The target was an HPt (histidine phosphotransfer) domain-containing protein from Arthrobacter, of which the sequence below may represent a single domain. The binding site was a largely helical surface of nonpolar side chains mixed with serines and charged residues.

Target sequence: MIPALDAFAFEILAEDLGTDDASDFLTSFEALLTGRIQRIERALQAQDEEAITEALLSLQASAAMAGAAQLQASATHALMQQPMRSTPPGPLVRKLQGQADMFKDALVTFHHIGYSPITHMHMPPRSKLS

Starting nanobody (VHH): QWQLVESGGGLVQAGGSLRLSCTASGFTPSAFMMGWYRQTAGNEREWVAFIFRKRSIRYADSVKGRFTISRDNAKNTVYLQMNSLKPEDTAVYYCATEDFGIDDDSDDGLYWGQGTPVTVSS

Structure prediction before any mutation:
């Protein structure tokens, strides 16, 4: 199963930037997700192949950096569709929104319990820890 | 208004090397992610390598170990050293930026250069 937040990707980012800067990057990525998904939706609604490509590549690259493996995989899959503009916006956008919610929950848990970067164990999300 | 200027593309034999450069002008905070996408014949654009700040780097699996991205923030320049080139690397390479500096501009996003063609002959 593809994780919402790949702890190994965080380890790499933290090794490069330090834990605080890596955590700030993930928080920043999460804060932008709604806007990135809306950009994809608008591009699909407009059937603008170039805008769809740009929006999906933006999500794919930022998700790869953040370790958002589900979002990265979905953007990759969508980029492989030919033509992308034939993709119905609703199902894709709902999928991405659900994966963004799962990433947010994983990030909240990560911040509260000192989450080990290499642990994928099923732990109940602590979504009420705000 | 940002301007991205790519250089360094050309024709090279398989196994050879090229170094691409991209200079950003107008605005270049260290918070921006900069890097490279490519568009190969018959395929969509795909990301190649991105760098955040000075050293947070990601590569596509297809180029890992052969390509190296680096950044000179004083010159607002990102470099892509491409070694052990293969015909499959033939593409137009685009410099791109992503704004992760979250300050307040909702129009921030991916901005692309004009592209620099790379042809790898067998």
């Amino acid at each position: 199963m593809i994780p919402a937040l790949d702890a190994f990707a965080f380890e790499i980012l933290a090794e490069d930037l330090g834990t605080d800067d890596a955590s700030d990057f993930l928080t920043s990525f999460e804060a932008l997700l709604t806007g990135r998904i809306q950009r994809i939706e608008r591009a699909l609604q407009a059937q603008d192949e170039e805008a769809i490509t740009e929006a999906l590549l933006s999500l794919q690259a930022s998700a790869a950096m953040a370790g958002a493996a589900q979002l990265q995989a979905s953007a990759t899959h969508a980029l492989m569709q030919q033509p992308m503009r034939s993709t119905p916006p609703g199902p894709l956008v709902r999928k991405l929104q659900g994966q963004a919610d799962m990433f947010k929950d994983a990030l909240v848990t990560f911040h509260h319990i000192g989450y080990s970067p290499i642990t994928h164990m099923h732990m109940p999300p602590r979504s009420k820890l705000s | 208004q940002w301007q991205l200027v790519e250089s360094g593309g050309g024709l090279v034999q398989a196994g050879g090397s090229l170094r691409l450069s991209c200079t950003a002008s107008g605005f270049t905070p260290s918070a921006f992610m900069m890097g490279w996408y490519r568009q190969t014949a018959g395929n969509e654009r795909e990301w190649v390598a991105f760098i955040f700040r000075k050293r947070s780097i990601r590569y596509a699996d297809s180029v890992k170990g052969r390509f190296t991205i680096s950044r000179d923030n004083a010159k607002n320049t990102v470099y892509l050293q491409m070694n052990s080139l293969k015909p499959e690397d033939t593409a137009v390479y685009y410099c791109a930026t992503e704004d992760f500096g979250i300050d307040d501009d909702s129009d921030d996003g991916l901005y692309w250069g004009q592209g620099t063609p790379v042809t790898v002959s067998s």

All structures and binding effects described here were predicted computationally, and none was measured. Residues are numbered sequentially along each chain, not by an antibody scheme, and belong to the nanobody unless assigned to the target.

In the starting model, M33 of CDR1 and F50, F52 and R58 of CDR2 together covered target L17, F25, A61 and M65. In CDR3, E98 formed a salt bridge with target R36, and F100 lay against target F25, L32 and S62. Framework residues Y37, R45 and W112 gathered around target L57. This nanobody was the first working design, and each variant was built on and compared with the working design of the time.

## Variant 1

F52T, R58K and L110N together left predicted affinity about the same, and were not kept. T52 retained target F25 but lost target L17, K58 touched target M65 without arginine's hydrogen bond, and N110 let go of target E54 and S58. The nanobody shifted, breaking the salt bridge from R53 to target D21 and bringing F32 against target F25, which may have offset some of these losses.

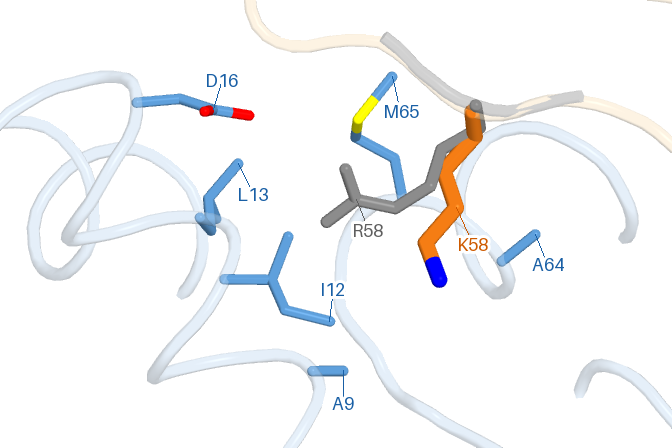
R58K beside target A9, I12, L13, D16, A64 and M65, with the old side chain in gray, the new one in orange and target residues in blue. Dashes in these pictures mark polar contacts in a single prediction; some don't hold up in repeat predictions, and the text doesn't count them.

## Variant 2

With F50L, I102P and D107W, predicted affinity increased, and all three entered the working design. W107 rested on target R36, whereas aspartate had made no lasting contact. L50 still met target A61, and P102 had no stable partner. In a shifted pose, the backbones of K54 and R55 hydrogen-bonded to target D16, while Y37 lost its hydrogen bond and R53 its salt bridge. An indole suits the flat face of an arginine, and a carboxylate readily accepts bonds from backbone amides, so both may have helped, but no substitution was tested alone.

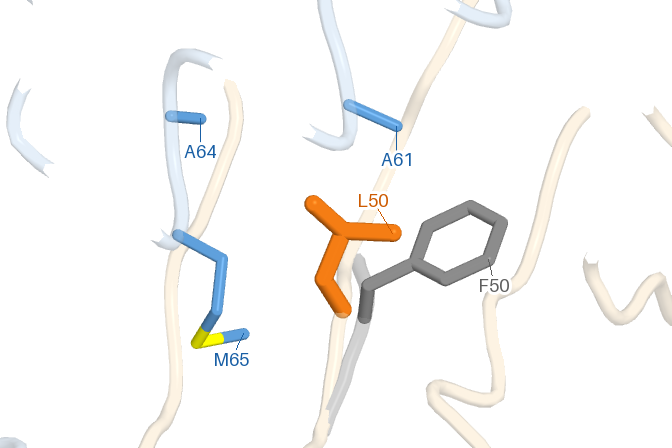
F50L near target A61, A64 and M65, with the old binder superimposed on the new pose.

## Variant 3

Combining K54H, F100N and W107S decreased predicted affinity sharply. No reliable bound arrangement emerged, so only the former contacts could be examined. F100 had lain against target L32 and W107 against target R36, and exchanging both rings for small polar groups plausibly removed useful packing. K54 had bonded to target D16 through its backbone, so its part was harder to judge.

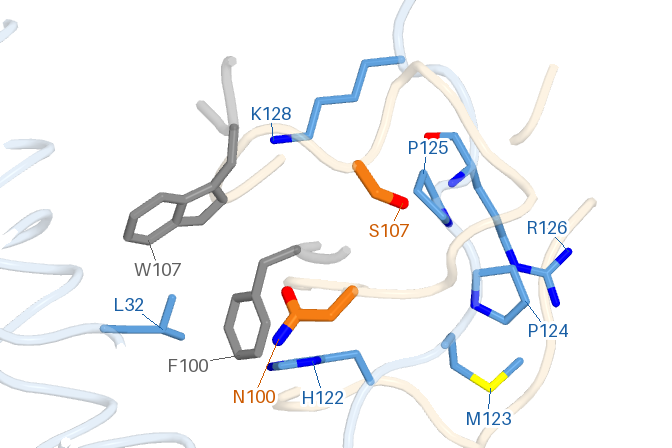
F100N and W107S overlaid on the earlier pose, with target L32 and C-terminal target residues including H122, R126 and K128.

## Variant 4

The single substitution G109Y decreased predicted affinity. Glycine had only grazed target R39 and S58. Tyrosine made fuller contact with target R39, but framework W47 lost target Q60. The added contact evidently did not repay its cost, perhaps because CDR3 needed the small size or backbone freedom of glycine here.

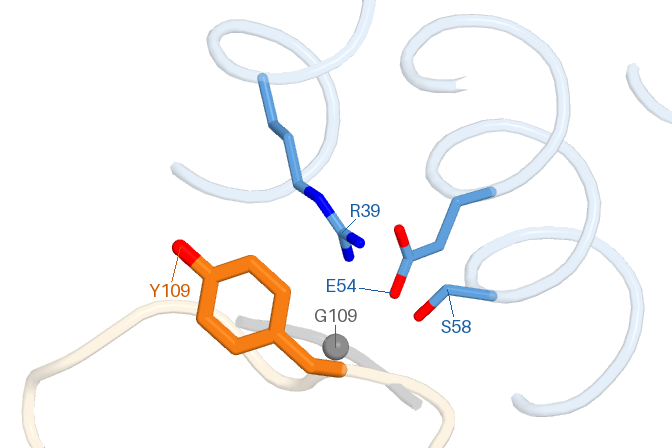
G109Y with target R39, E54 and S58.

## Variant 5

F27W, L50F and G109R gave a decrease in predicted affinity. Neither W27 nor R109 engaged the target consistently, and the restored F50 met target A61 as leucine had. The pose moved, recovering the hydrogen bond from Y37 to target L57 but breaking those from the backbones of K54, R55 and S56 to target D16. This partly reversed the changes of variant 2, suggesting that the smaller leucine helped CDR2 settle against that aspartate.

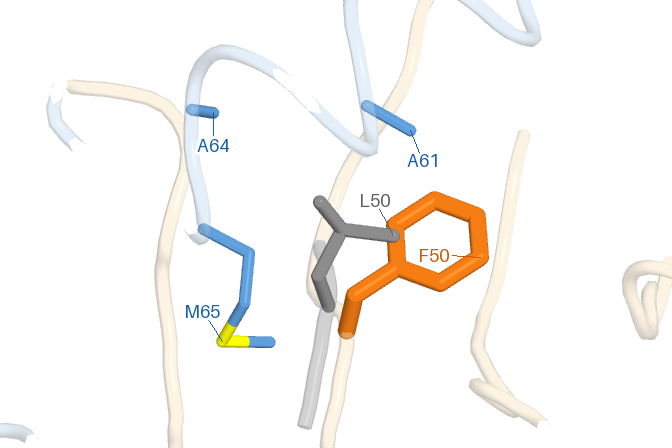
L50F alongside target A61, A64 and M65.

## Variant 6

After G26N, R53H and R55Q were introduced, predicted affinity decreased. Position 26 stayed out of the interface, residue 53 moved from target L17 to target F25, and Q55 only brushed target L17. The repositioned nanobody gained contacts, including a salt bridge from K54 to target D21. These apparently could not replace the three lost backbone bonds to target D16 and the lost contact between M33 and target M65.

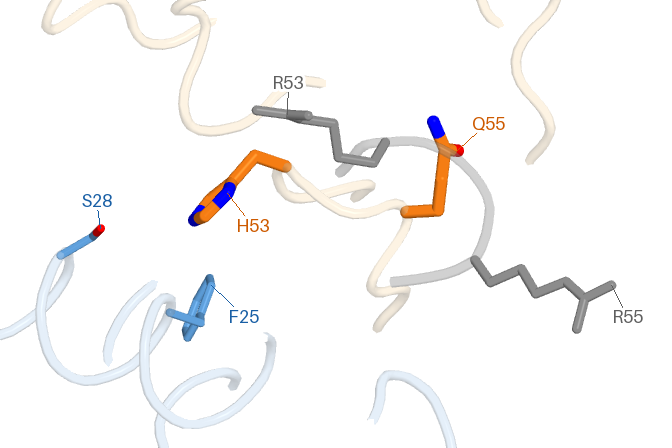
R53H and R55Q with target F25 and S28, the old binder being superimposed on the new pose.

## Variant 7

For F52H, G101V and W107E, the result was decreased predicted affinity. H52 kept the same neighbors, target L17, F25 and M65, but offered this nonpolar patch a more polar ring. V101 made marginal contact with target L32. E107 lost tryptophan's contact with target R36 and, despite its complementary charge, formed no stable salt bridge. Either aromatic replacement could have outweighed the pairing of R53 with target D21 that returned as the pose shifted.

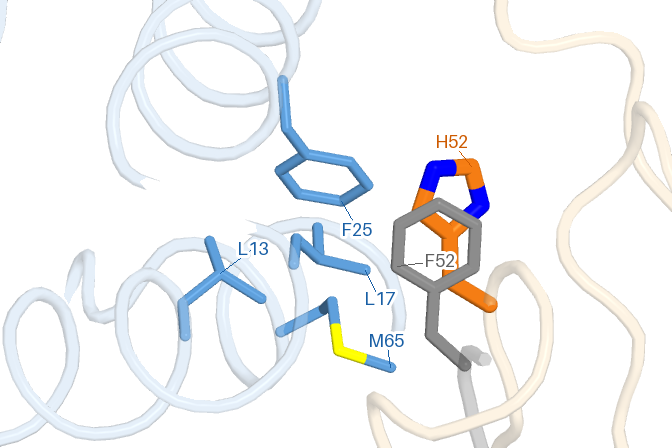
F52H among target L13, L17, F25 and M65.

## Variant 8

K54S, G101F and G109K produced a large decrease in predicted affinity, and the nanobody could not be placed on the target with confidence. Previously, the K54 backbone had bonded to target D16, while the two glycines had made little or no contact. Replacing both glycines may have altered the shape of CDR3, but the three effects could not be separated.

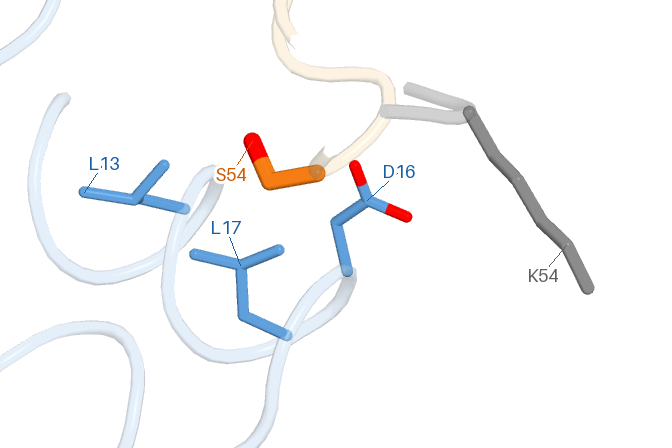
K54S overlaid on the earlier pose, near target L13, D16 and L17.

## Variant 9

On its own, S56F decreased predicted affinity. Serine had hydrogen-bonded to target D16 through both backbone and side chain. Phenylalanine instead reached target L13, L17 and M65, and the pose changed so that K54 and R55 also lost their bonds to target D16. A small hydroxyl-bearing residue that supported this polar network therefore seemed more valuable than extra hydrophobic contact.

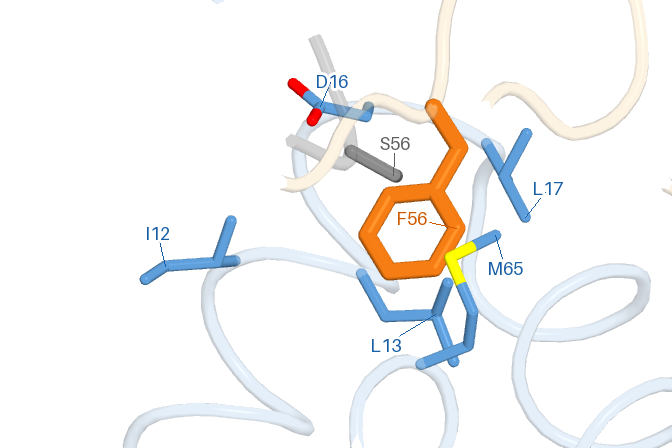
S56F with target I12, L13, D16, L17 and M65.

## Variant 10

D99R increased predicted affinity greatly and was carried into the working design. Neither aspartate nor arginine made a persistent target contact, so direct interactions did not explain the result. Elsewhere, L50 gained contact with target M65, and W107 with target S58. One possibility is that reversing a charge in the strongly acidic CDR3 reduced internal repulsion and favored a better-fitting loop conformation.

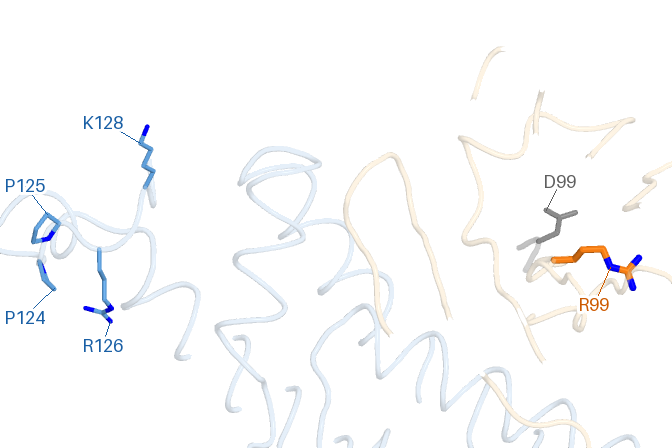
D99R with target P124, P125, R126 and K128.

## Variant 11

When M33H, R58W and E98W were combined, predicted affinity decreased steeply, leaving no dependable model of the complex. All three original residues had been engaged. M33 had touched target S62 and M65, R58 had hydrogen-bonded to the backbone of target A9, A64 and M65, and E98 had paired with target R36 and bonded to target S58. Tryptophan can reproduce neither arginine's multiple hydrogen bonds nor glutamate's charge, which probably contributed.

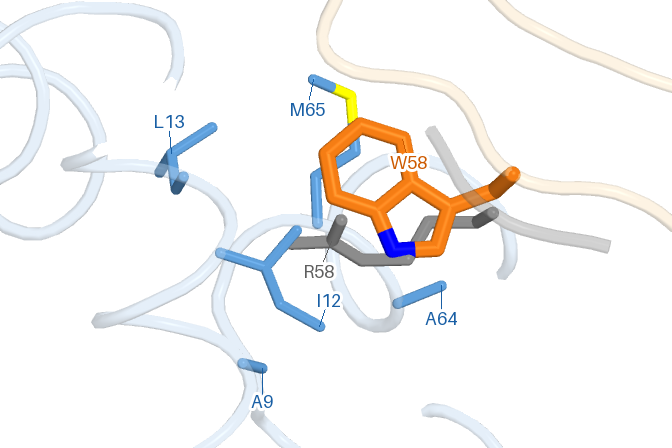
R58W near target A9, I12, L13, A64 and M65.

## Variant 12

R53Q, R58Y and D105P led to a large decrease in predicted affinity, with no trustworthy pose. R53 had leaned on target L17, and D105 had lacked a stable partner. As in variant 11, loss of the R58 hydrogen bonds was a plausible cause, although proline could also have distorted CDR3. R58K had been tolerated in variant 1, but it preserved the charge and was made in an earlier design.

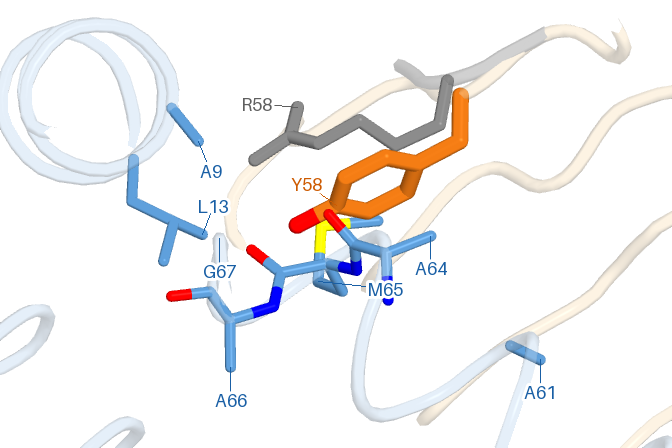
R58Y overlaid on the earlier pose, with target residues including A9, L13, A64 and M65.

## Variant 13

The variant carrying F52R, F100I and L110I showed strongly decreased predicted affinity. R52 kept target F25 and M65 but lost target L17. I100 only skimmed target R36, and I110 added target E54 to its contact with target L57. K54, R55 and W107 each lost a hydrogen bond. Placing a charge on the nonpolar patch may have been costly, especially as neutral threonine had been tolerated there in variant 1.

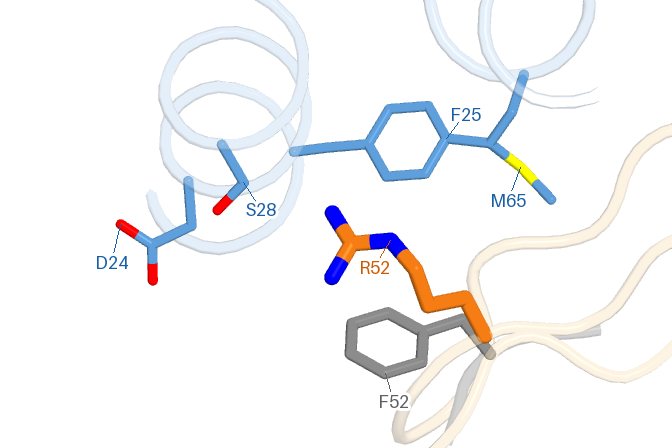
F52R with target D24, F25, S28 and M65, the old binder being superimposed on the new pose.

## Variant 14

Together, M33L, L50F and W107E decreased predicted affinity markedly. In the working design, W107 had spanned target R39, E54, A55 and S58, whereas E107 held none of them. L33 exchanged target S62 for target A61, and F50 lacked leucine's contact with target M65. As in variant 5, which also restored F50, K54 and R55 lost their backbone bonds to target D16. Renewed contacts of R53 with target D21 and F100 with target F25 apparently did not compensate.

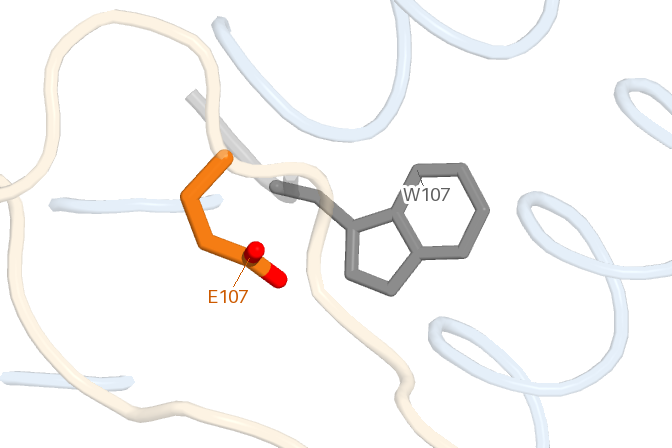
W107E with the old binder superimposed on the new pose and no target residue near enough to be drawn.

## Variant 15

Tested alone, M33L caused a large decrease in predicted affinity. Leucine again touched target A61 and M65 in place of target S62 and M65, and L50 lost its contact with target M65. These were modest changes for so large an effect. The flexible, unbranched methionine probably fitted this helical surface in a way that branched leucine could not, and this substitution may account for much of the result in variant 14.

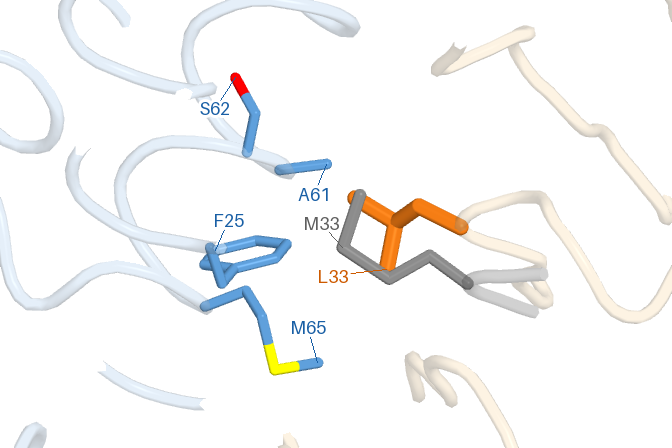
M33L beside target F25, A61, S62 and M65.

## Variant 16

With M33Q, R55N and S56Y, predicted affinity decreased greatly. Q33 retained only target M65. N55 bonded to the backbone of target D16 in place of arginine's contacts, and Y56 spread across target L13, D16, L17 and M65. Tyrosine also bonded to the backbone of target M65, while R58 lost its own bond there and K54 released target D16. Although R53 regained its salt bridge, the result agreed with the separate costs of replacing M33 and S56.

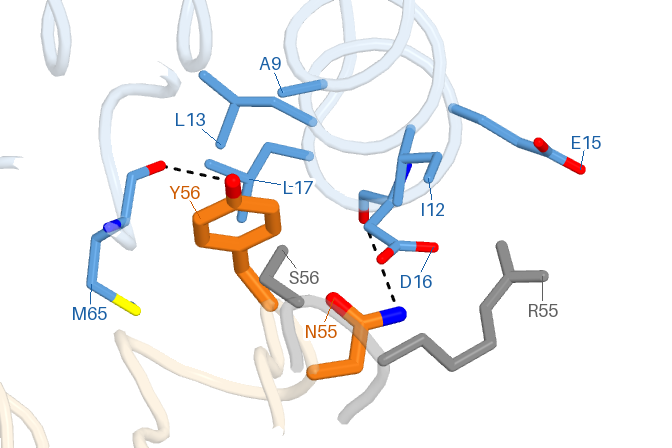
S56Y and R55N with target residues including L13, E15, D16, L17 and M65.

## Variant 17

A31R left predicted affinity essentially unchanged, and the working design stayed as it was. Neither side chain had a steady partner on the target, consistent with a tolerant position outside the interface. Elsewhere, W107 gained target L32 and no longer packed against target S58, and S56 lost target M65.

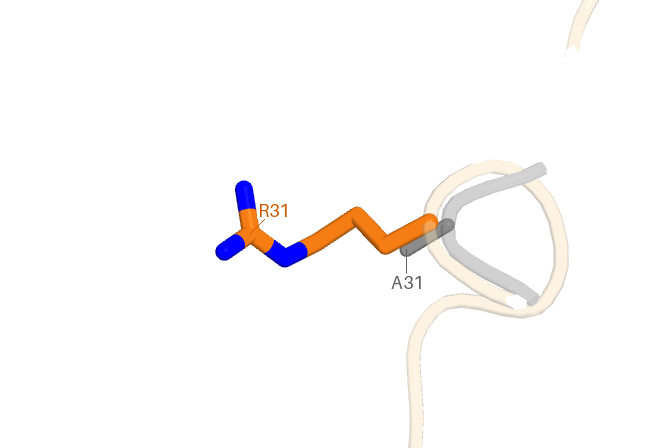
A31R, with no target residue close enough to be shown.

## Variant 18

A31R, F100V and G101F increased predicted affinity, and all three were kept. R31 again made no lasting contact. Whereas F100 had only grazed target L32, V100 met target F25 and formed a backbone hydrogen bond to target S28. F101 covered target D24, F25 and S28, where glycine had made no steady contact. P102 reached target L32 and R53 paired with target D21, although R55 lost one hydrogen bond and W107 two.

Because A31R alone had been neutral, the gain probably came from the CDR3 pair. G101F had also appeared in the unfavorable variant 8, so its value may have depended on the accompanying substitutions.

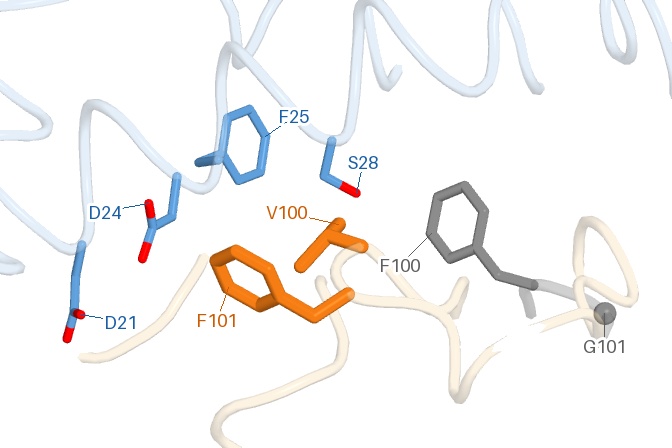
F100V and G101F with target D21, D24, F25 and S28, the old binder being superimposed on the new pose.

## Final design and target preferences

Variant 18 was the best design overall. It carried A31R, F50L, D99R, F100V, G101F, I102P and D107W, and had a confidently modelled interface and far higher predicted affinity than the starting nanobody.

Final sequence: QWQLVESGGGLVQAGGSLRLSCTASGFTPSRFMMGWYRQTAGNEREWVALIFRKRSIRYADSVKGRFTISRDNAKNTVYLQMNSLKPEDTAVYYCATERVFPDDDSWDGLYWGQGTPVTVSS

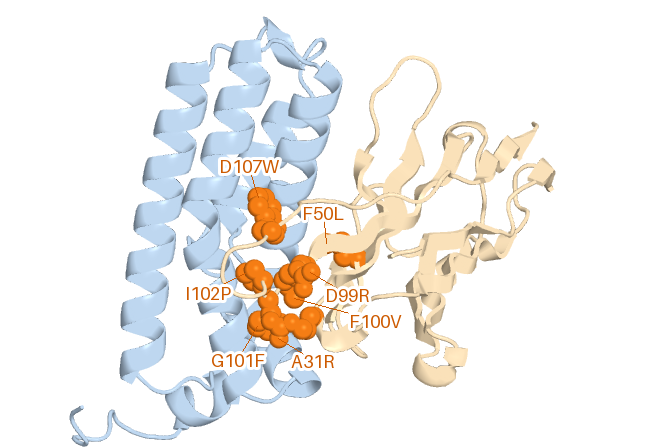
The final complex, with the target in pale blue, the binder in pale orange and side chains that differ from the start as orange spheres.

The predictions favored a closely fitted nonpolar center over target L17, F25, A61 and M65, with methionine at binder position 33, leucine at 50 and phenylalanine at 52. Around it, they favored a backbone at positions 54 to 56 hydrogen-bonded to target D16, with a small serine at 56. R58 against the target backbone and E98 against target R36 also appeared worth keeping, although they were replaced only in combinations. In CDR3, the preferred arrangement put V100, F101 and P102 along target F25, S28 and L32, and tryptophan at 107 against target R36 and R39. Arginine was strongly preferred to aspartate at 99, apparently for indirect reasons.

The predictions most clearly disfavored leucine at 33, an aromatic ring at 56 and tyrosine in place of G109. Combined substitutions also argued against a charge at 52 and against serine or glutamate at 107. In general, added contacts did not raise predicted affinity when they came at the expense of the hydrogen bonds to target D16.